Our target was a bacterial DUF2283 domain-containing protein, or possibly a single domain of it. The site was a stretch of strands mixing acidic and hydrophobic side chains, together with neighbouring loops and a little helix.

Here is the target sequence: MIKFSYDQQTDIFDIKFSDEKIIESEFIEETGLVVDYDENNKIVGIEILSFSKKTAENPELKTLAS

The starting binder was this antibody Fv: VH: EVQLVESGGGLVQPGGSLRLSCAASGFTFSDYVMHWVRQAPGKGLEWVASIDPDDGDTSYADSVKGRFTISADTSKNTAYLQMNSLRAEDTAVYYCARDLLPADRSPNRTTFLYWGQGTLVTVSS VL: DIQMTQSPSSLSASVGDRVTITCRASQSANSGFLAWYQQKPGKAPKLLIYSIFALLSGVPSRFSGSRSGTDFTLTISSLQPEDFATYYCQQSNKGRRATFGQGTKVELK

Every structure and binding effect I describe was computed, and none was measured. Binder residues carry H: or L: for the heavy or light chain, numbered sequentially along each, while target residues have no prefix.

At the start, CDR-H3 supplied two salt bridges, from H:R105 to D14 and from H:R109 to E47. The light chain gathered L:F33, L:S51, L:I52 and L:F53 around F27, laid L:Y50 against T10, I12 and L49, and paired L:R67 with E29. This design was the current lead until something beat it.

We began with H:L113T, and predicted binding of the target deteriorated. This CDR-H3 leucine had rested against Q9, which threonine hardly reached. The shorter, more polar side chain probably covered that spot less well.

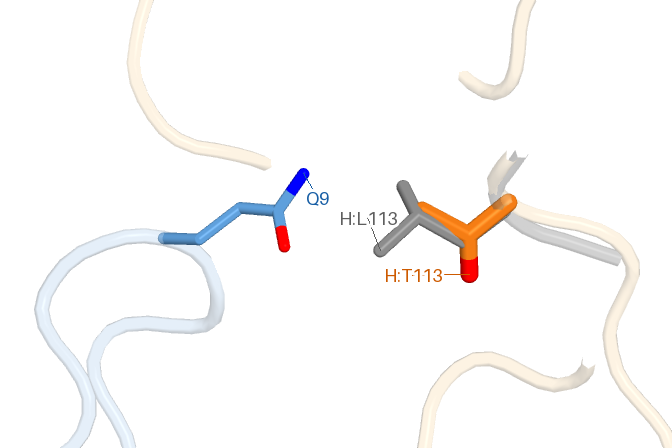
H:L113T is shown beside Q9, with the old side chain in gray, the new one in orange and the target residue in blue. These views use one predicted model apiece and draw its polar contacts as dashes; only those that persist from model to model count as bonds in the text.

Round two combined H:D104A with L:S31Y, and the computed outcome was a loss. In CDR-H3, alanine only grazed I22, as aspartate had. In CDR-L1, tyrosine gave up serine's faint contact with F27. Elsewhere, H:N108 and H:R109 both lost their hold on S25, though we could not assign that to either mutation.

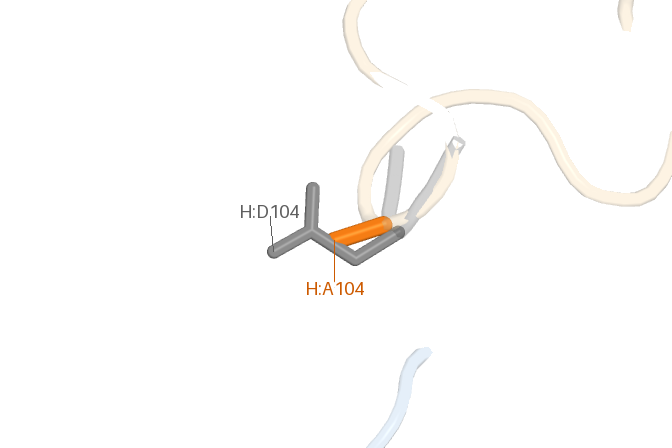
H:D104A is shown, with no target residue near enough to draw.

Round three tried H:L113I, and its expected affinity about equalled that of the current lead. Isoleucine lay against Q9 just as leucine had. Set beside threonine, this suggested that a hydrophobic side chain of leucine's size mattered more than its branching. A tie was not carried forward, so leucine stayed.

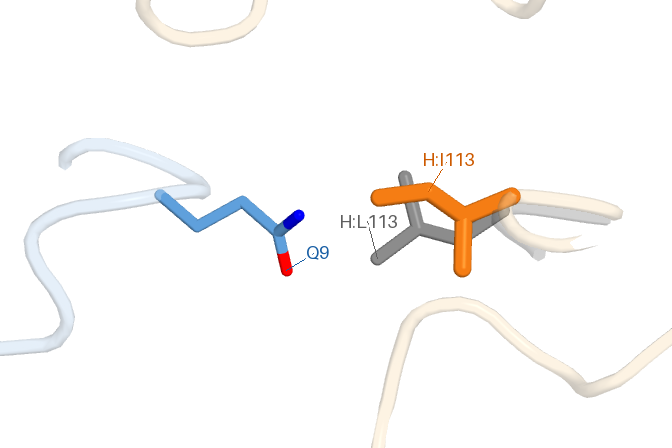
H:L113I is shown beside Q9.

In round four, with H:D55N, modelled binding held steady. This CDR-H2 aspartate had no lasting target contact, and asparagine merely brushed K21. The position seemed too peripheral for its charge to matter much.

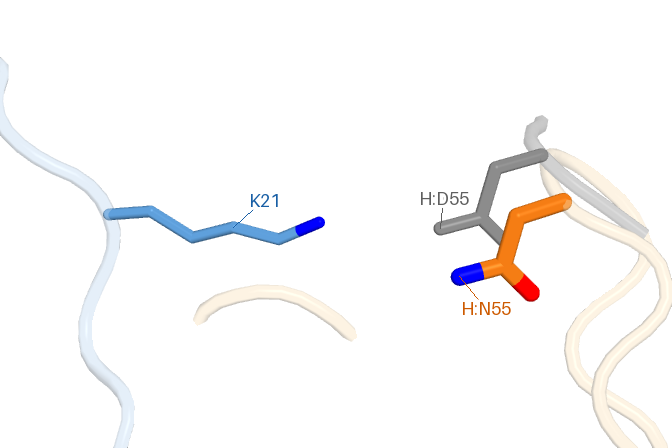
H:D55N is shown beside K21.

After round five's H:V33T and H:P107V, predicted binding remained comparable. The CDR-H1 position made no stable contact either way, while valine in CDR-H3 loosened proline's packing against I22 and I23. Salt bridges appeared from H:D55 to K21 and from H:R109 to D36, perhaps offsetting that loss. Neither mutation was kept.

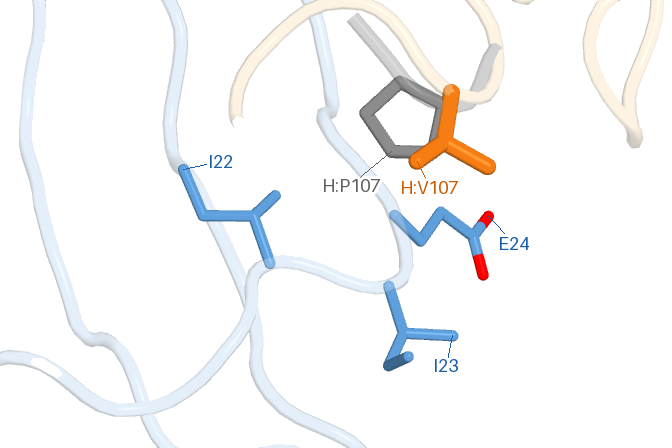
H:P107V is shown with I22, I23 and E24.

Round six paired H:N108F with H:R109V, and the computed outcome for engagement was a large loss. Phenylalanine settled against I23 and E24 in place of asparagine's hydrogen bond to the S25 backbone. Valine kept neither arginine's salt bridge to E47 nor its packing against S25 and V34. Removing that long, positive side chain was a plausible cause, although the pair did not isolate it.

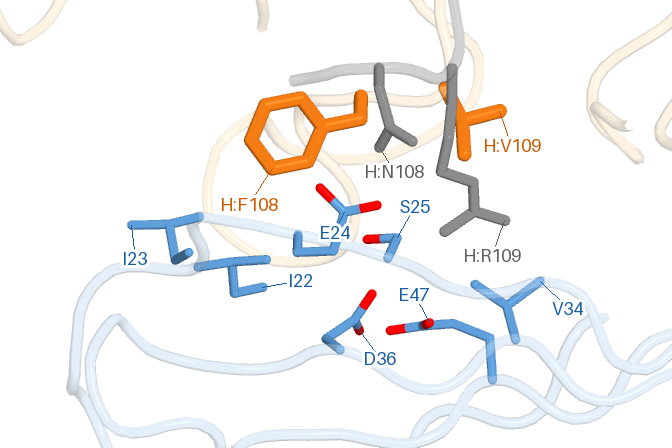
H:N108F and H:R109V are shown with target residues including I23, E24, S25, V34 and E47.

Round seven brought H:D104F and L:L56N, whose expected affinity trailed that of the current lead. Despite its bulk, phenylalanine still only skimmed I22. In CDR-L2, asparagine lost leucine's light touch on Q9 and T10. L:F33 gained contact with E26, but L:Y50 stopped packing against T10, I12 and L49, which may have cost more.

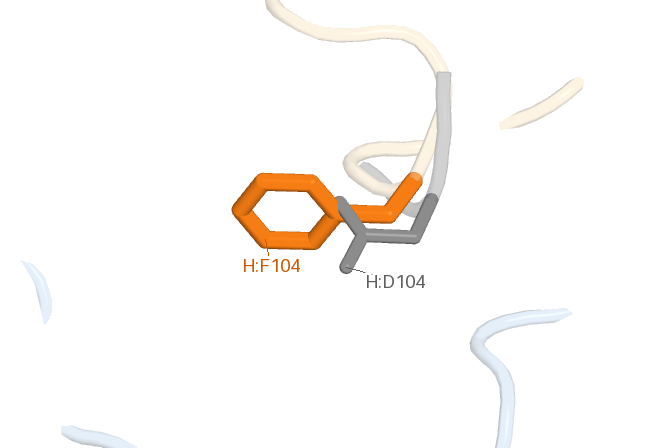
H:D104F is shown, with no target residue close enough to appear.

Round eight made L:S31A alone, and modelled binding deteriorated. Serine's marginal contact with F27 disappeared, as did the packing of H:R109 against S25. Such a faint direct contact hardly explained the result. The hydroxyl might have helped organise the loop, which would also fit the earlier round with tyrosine here.

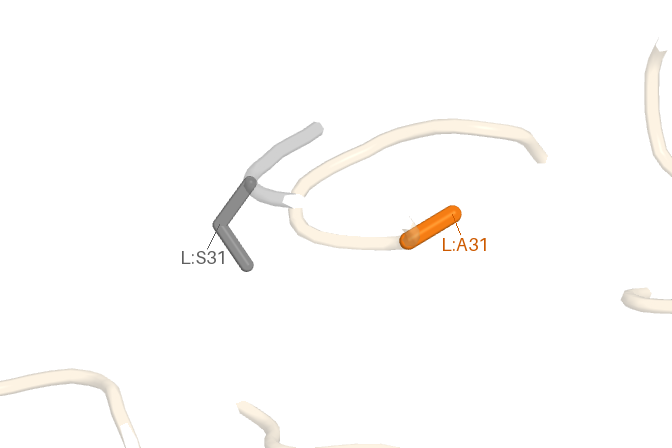
L:S31A is shown with the old binder laid onto the new pose and no target residue near enough to draw.

In round nine, after H:L100H and H:R105K, predicted binding of the target improved. Within CDR-H3, histidine only brushed D7 and T10, where leucine had leaned on T10. Lysine kept the salt bridge to D14 and gave up packing against I22, but it also escaped arginine's closeness to the positive K16. Relief of that repulsion was a reasonable explanation, though neither mutation was tested alone.

Elsewhere, H:R109 gained a salt bridge to D36 and L:S57 a hydrogen bond to the Q8 backbone, while H:N108 and H:R109 let go of S25. Both mutations went forward in the current lead.

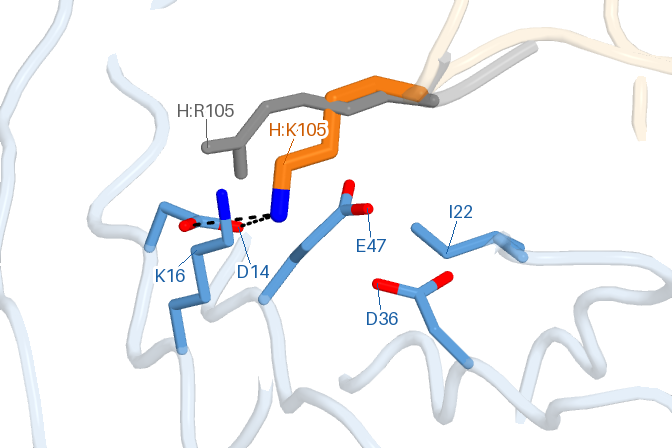
H:R105K is shown with D14, K16, I22, D36 and E47.

Round ten added L:S57H, and the computed outcome was an improvement. This CDR-L2 position kept its backbone-to-backbone hydrogen bond with Q9. Histidine lost the hydrogen bond to Q8 but lay against both Q8 and Q9, so its ring probably offered the two glutamines a broader surface. H:S106 also gained a hydrogen bond to S25. The mutation joined the current lead, in whose model H:H100 rested on T10 and H:K105 reached D14, D36 and E47.

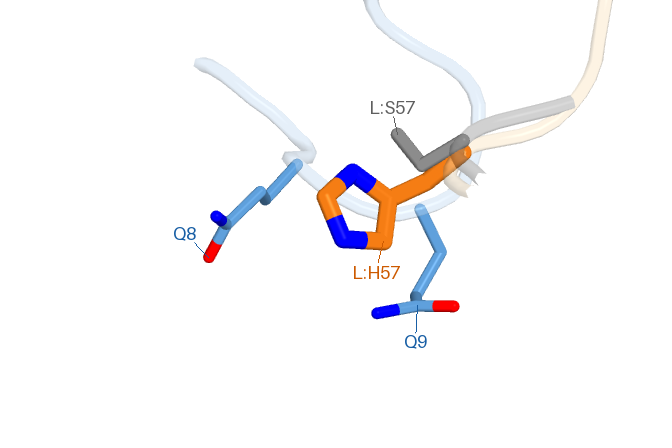
L:S57H is shown with Q8 and Q9.

Round eleven combined H:H100K with the reversion L:H57S, and expected affinity fell far behind that of the current lead. Serine kept the Q9 contacts but lost the packing against Q8, while lysine sat against T10 as histidine had. Undoing the previous gain presumably explained part of the drop. Its size suggested a cost from lysine too, though the contacts showed no reason for one.

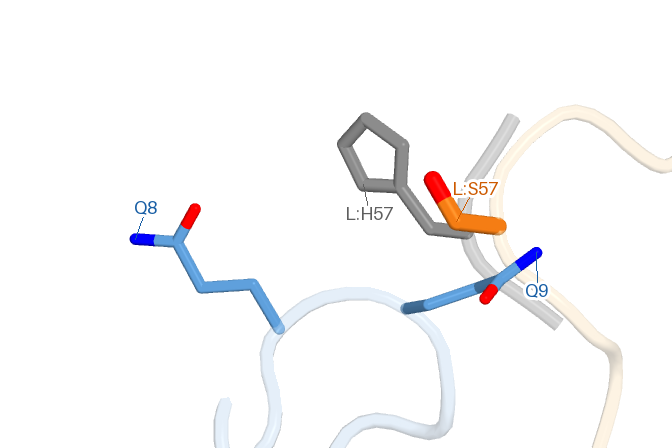
L:H57S is shown with Q8 and Q9.

In round twelve, with H:D104T and H:L113F, modelled binding deteriorated. Both original residues had been barely in reach of the target, whereas threonine now pressed against E47 and phenylalanine against T10. However, H:K105 lost its salt bridge to D36. The extra packing apparently did not make up for disturbing the charge network.

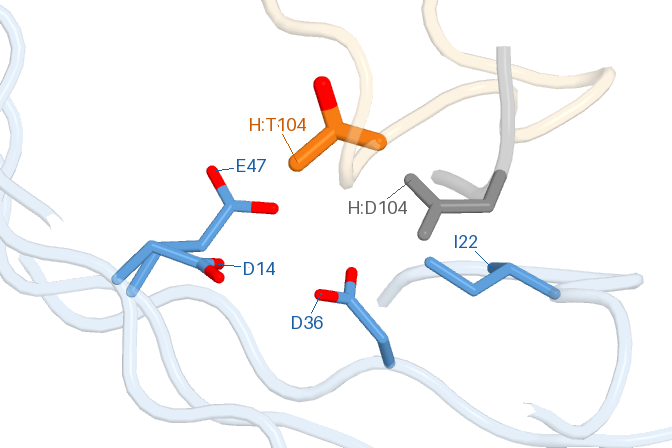
H:D104T is shown with D14, I22, D36 and E47, with the old binder laid onto the new pose.

After round thirteen's H:R109L and L:L56R, predicted binding deteriorated sharply. In the current lead, H:R109 had paired with E47 and lain against V34, and L:L56 had rested on T10. The variant could not be placed reliably on the target, so there were no new contacts to interpret. Leucine could not have made that salt bridge, but either mutation might have contributed.

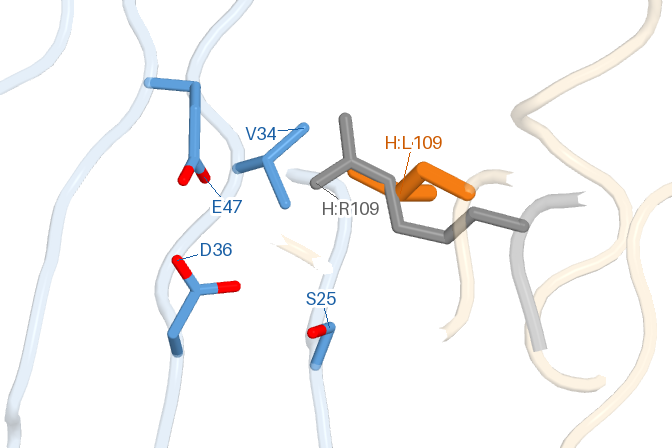
H:R109L is shown with S25, V34, D36 and E47.

Round fourteen tried H:S106G with L:L56E, and the computed outcome was a loss. Serine had packed against E24 and hydrogen-bonded to S25, whereas glycine only grazed I22. Glutamate lost leucine's contact with T10. Other CDR-H3 residues gained some packing, but H:K105 lost D36 and L:Y50 no longer packed against T10 or I12. That echoed round seven and hinted that L:L56 helped seat the tyrosine.

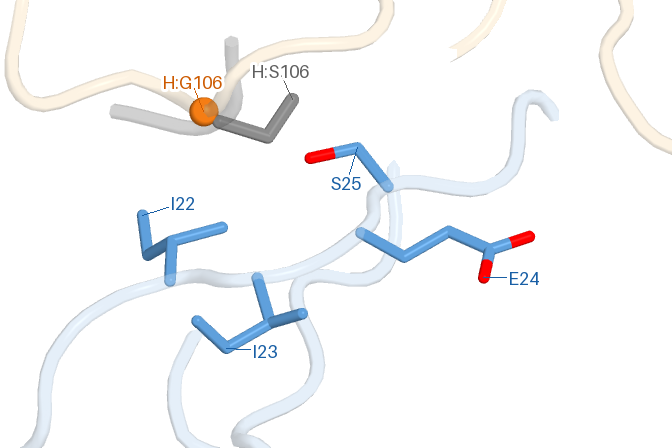
H:S106G is shown with I22, I23, E24 and S25.

Round fifteen paired H:S106N with L:L56E, and expected affinity trailed that of the current lead by a wide margin. Asparagine lay against I22 and hydrogen-bonded to S25 and E47, while glutamate again found no steady partner. The binder shifted on the target, and although H:N108 gained hydrogen bonds, H:K105 lost its bridges to D36 and E47 and H:R109 came off V34. The new hydrogen bonds seemed a poor exchange for those contacts.

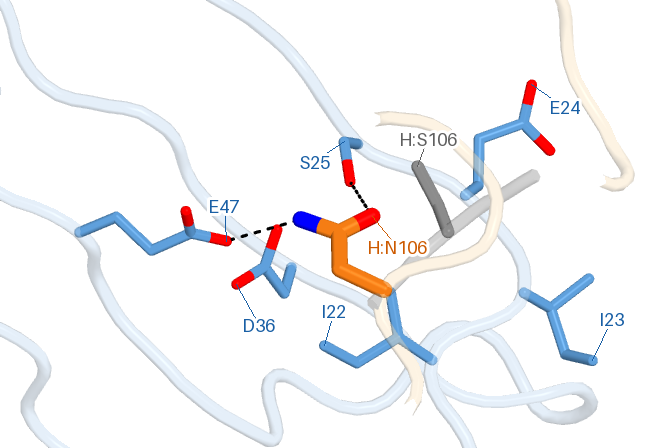
H:S106N is shown with I22, I23, E24, S25, D36 and E47.

In round sixteen, with H:Y114V and L:H57R, modelled binding deteriorated. At the end of CDR-H3, valine lost tyrosine's slight contact with Q9. Arginine preserved histidine's packing against Q8 and Q9 and its backbone hydrogen bond, and H:L113 gained packing against Q9. The contacts left this loss unexplained.

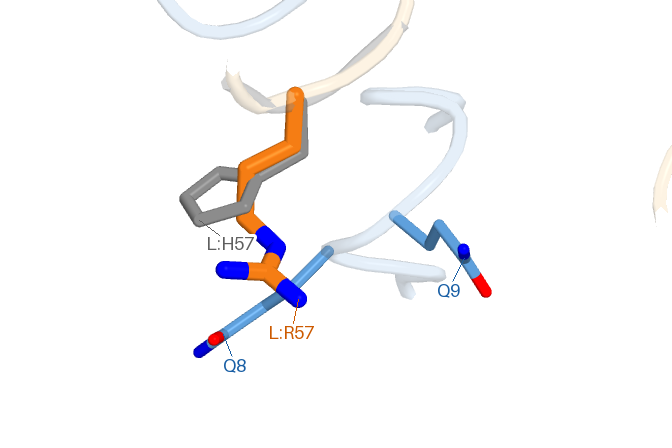
L:H57R is shown with Q8 and Q9.

The best design overall was therefore the one from round ten, carrying H:L100H, H:R105K and L:S57H. It was predicted to bind better than the start, and its interface was modelled with confidence.

Here is its sequence: VH: EVQLVESGGGLVQPGGSLRLSCAASGFTFSDYVMHWVRQAPGKGLEWVASIDPDDGDTSYADSVKGRFTISADTSKNTAYLQMNSLRAEDTAVYYCARDHLPADKSPNRTTFLYWGQGTLVTVSS VL: DIQMTQSPSSLSASVGDRVTITCRASQSANSGFLAWYQQKPGKAPKLLIYSIFALLHGVPSRFSGSRSGTDFTLTISSLQPEDFATYYCQQSNKGRRATFGQGTKVELK

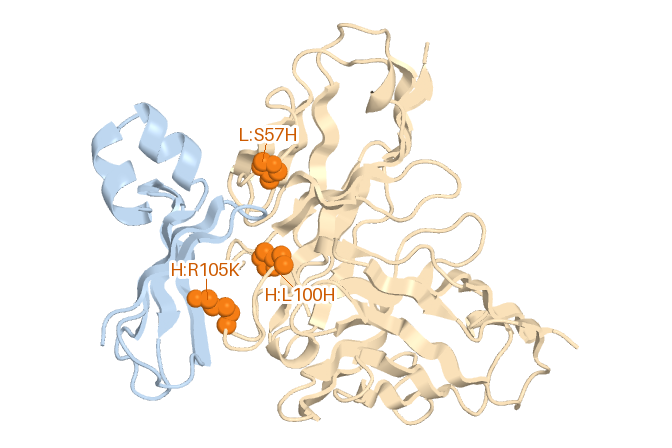
The whole final complex is shown with the target in pale blue, the binder in pale orange and the side chains that differ from the start as orange spheres.

So what did this target want? At the acidic patch of D14, D36 and E47, the predictions favored long, positive side chains: lysine at H:105, which avoided K16, and arginine at H:109, which also covered V34. Around F27, the best model kept the hydrophobic cluster of L:F33, L:I52 and L:F53, with L:R67 pairing with E29 and L:Y50 covering T10, I12 and L49, although none of those positions was varied.

Along the loop from Q8 to T10, the predictions favored histidine at L:57, the one gain shown by a single mutation, and leucine or isoleucine at H:113. Histidine at H:100 was favored as part of a pair with H:K105, and serine was preferred at L:31.

They argued against threonine at H:113 and alanine at L:31. With the caution due to paired mutations, they also argued against replacing H:R109 or H:D104, or putting a polar or charged residue at L:56. Above all, new contacts did not improve predicted binding when they came at the expense of the salt bridges or the packing of L:Y50.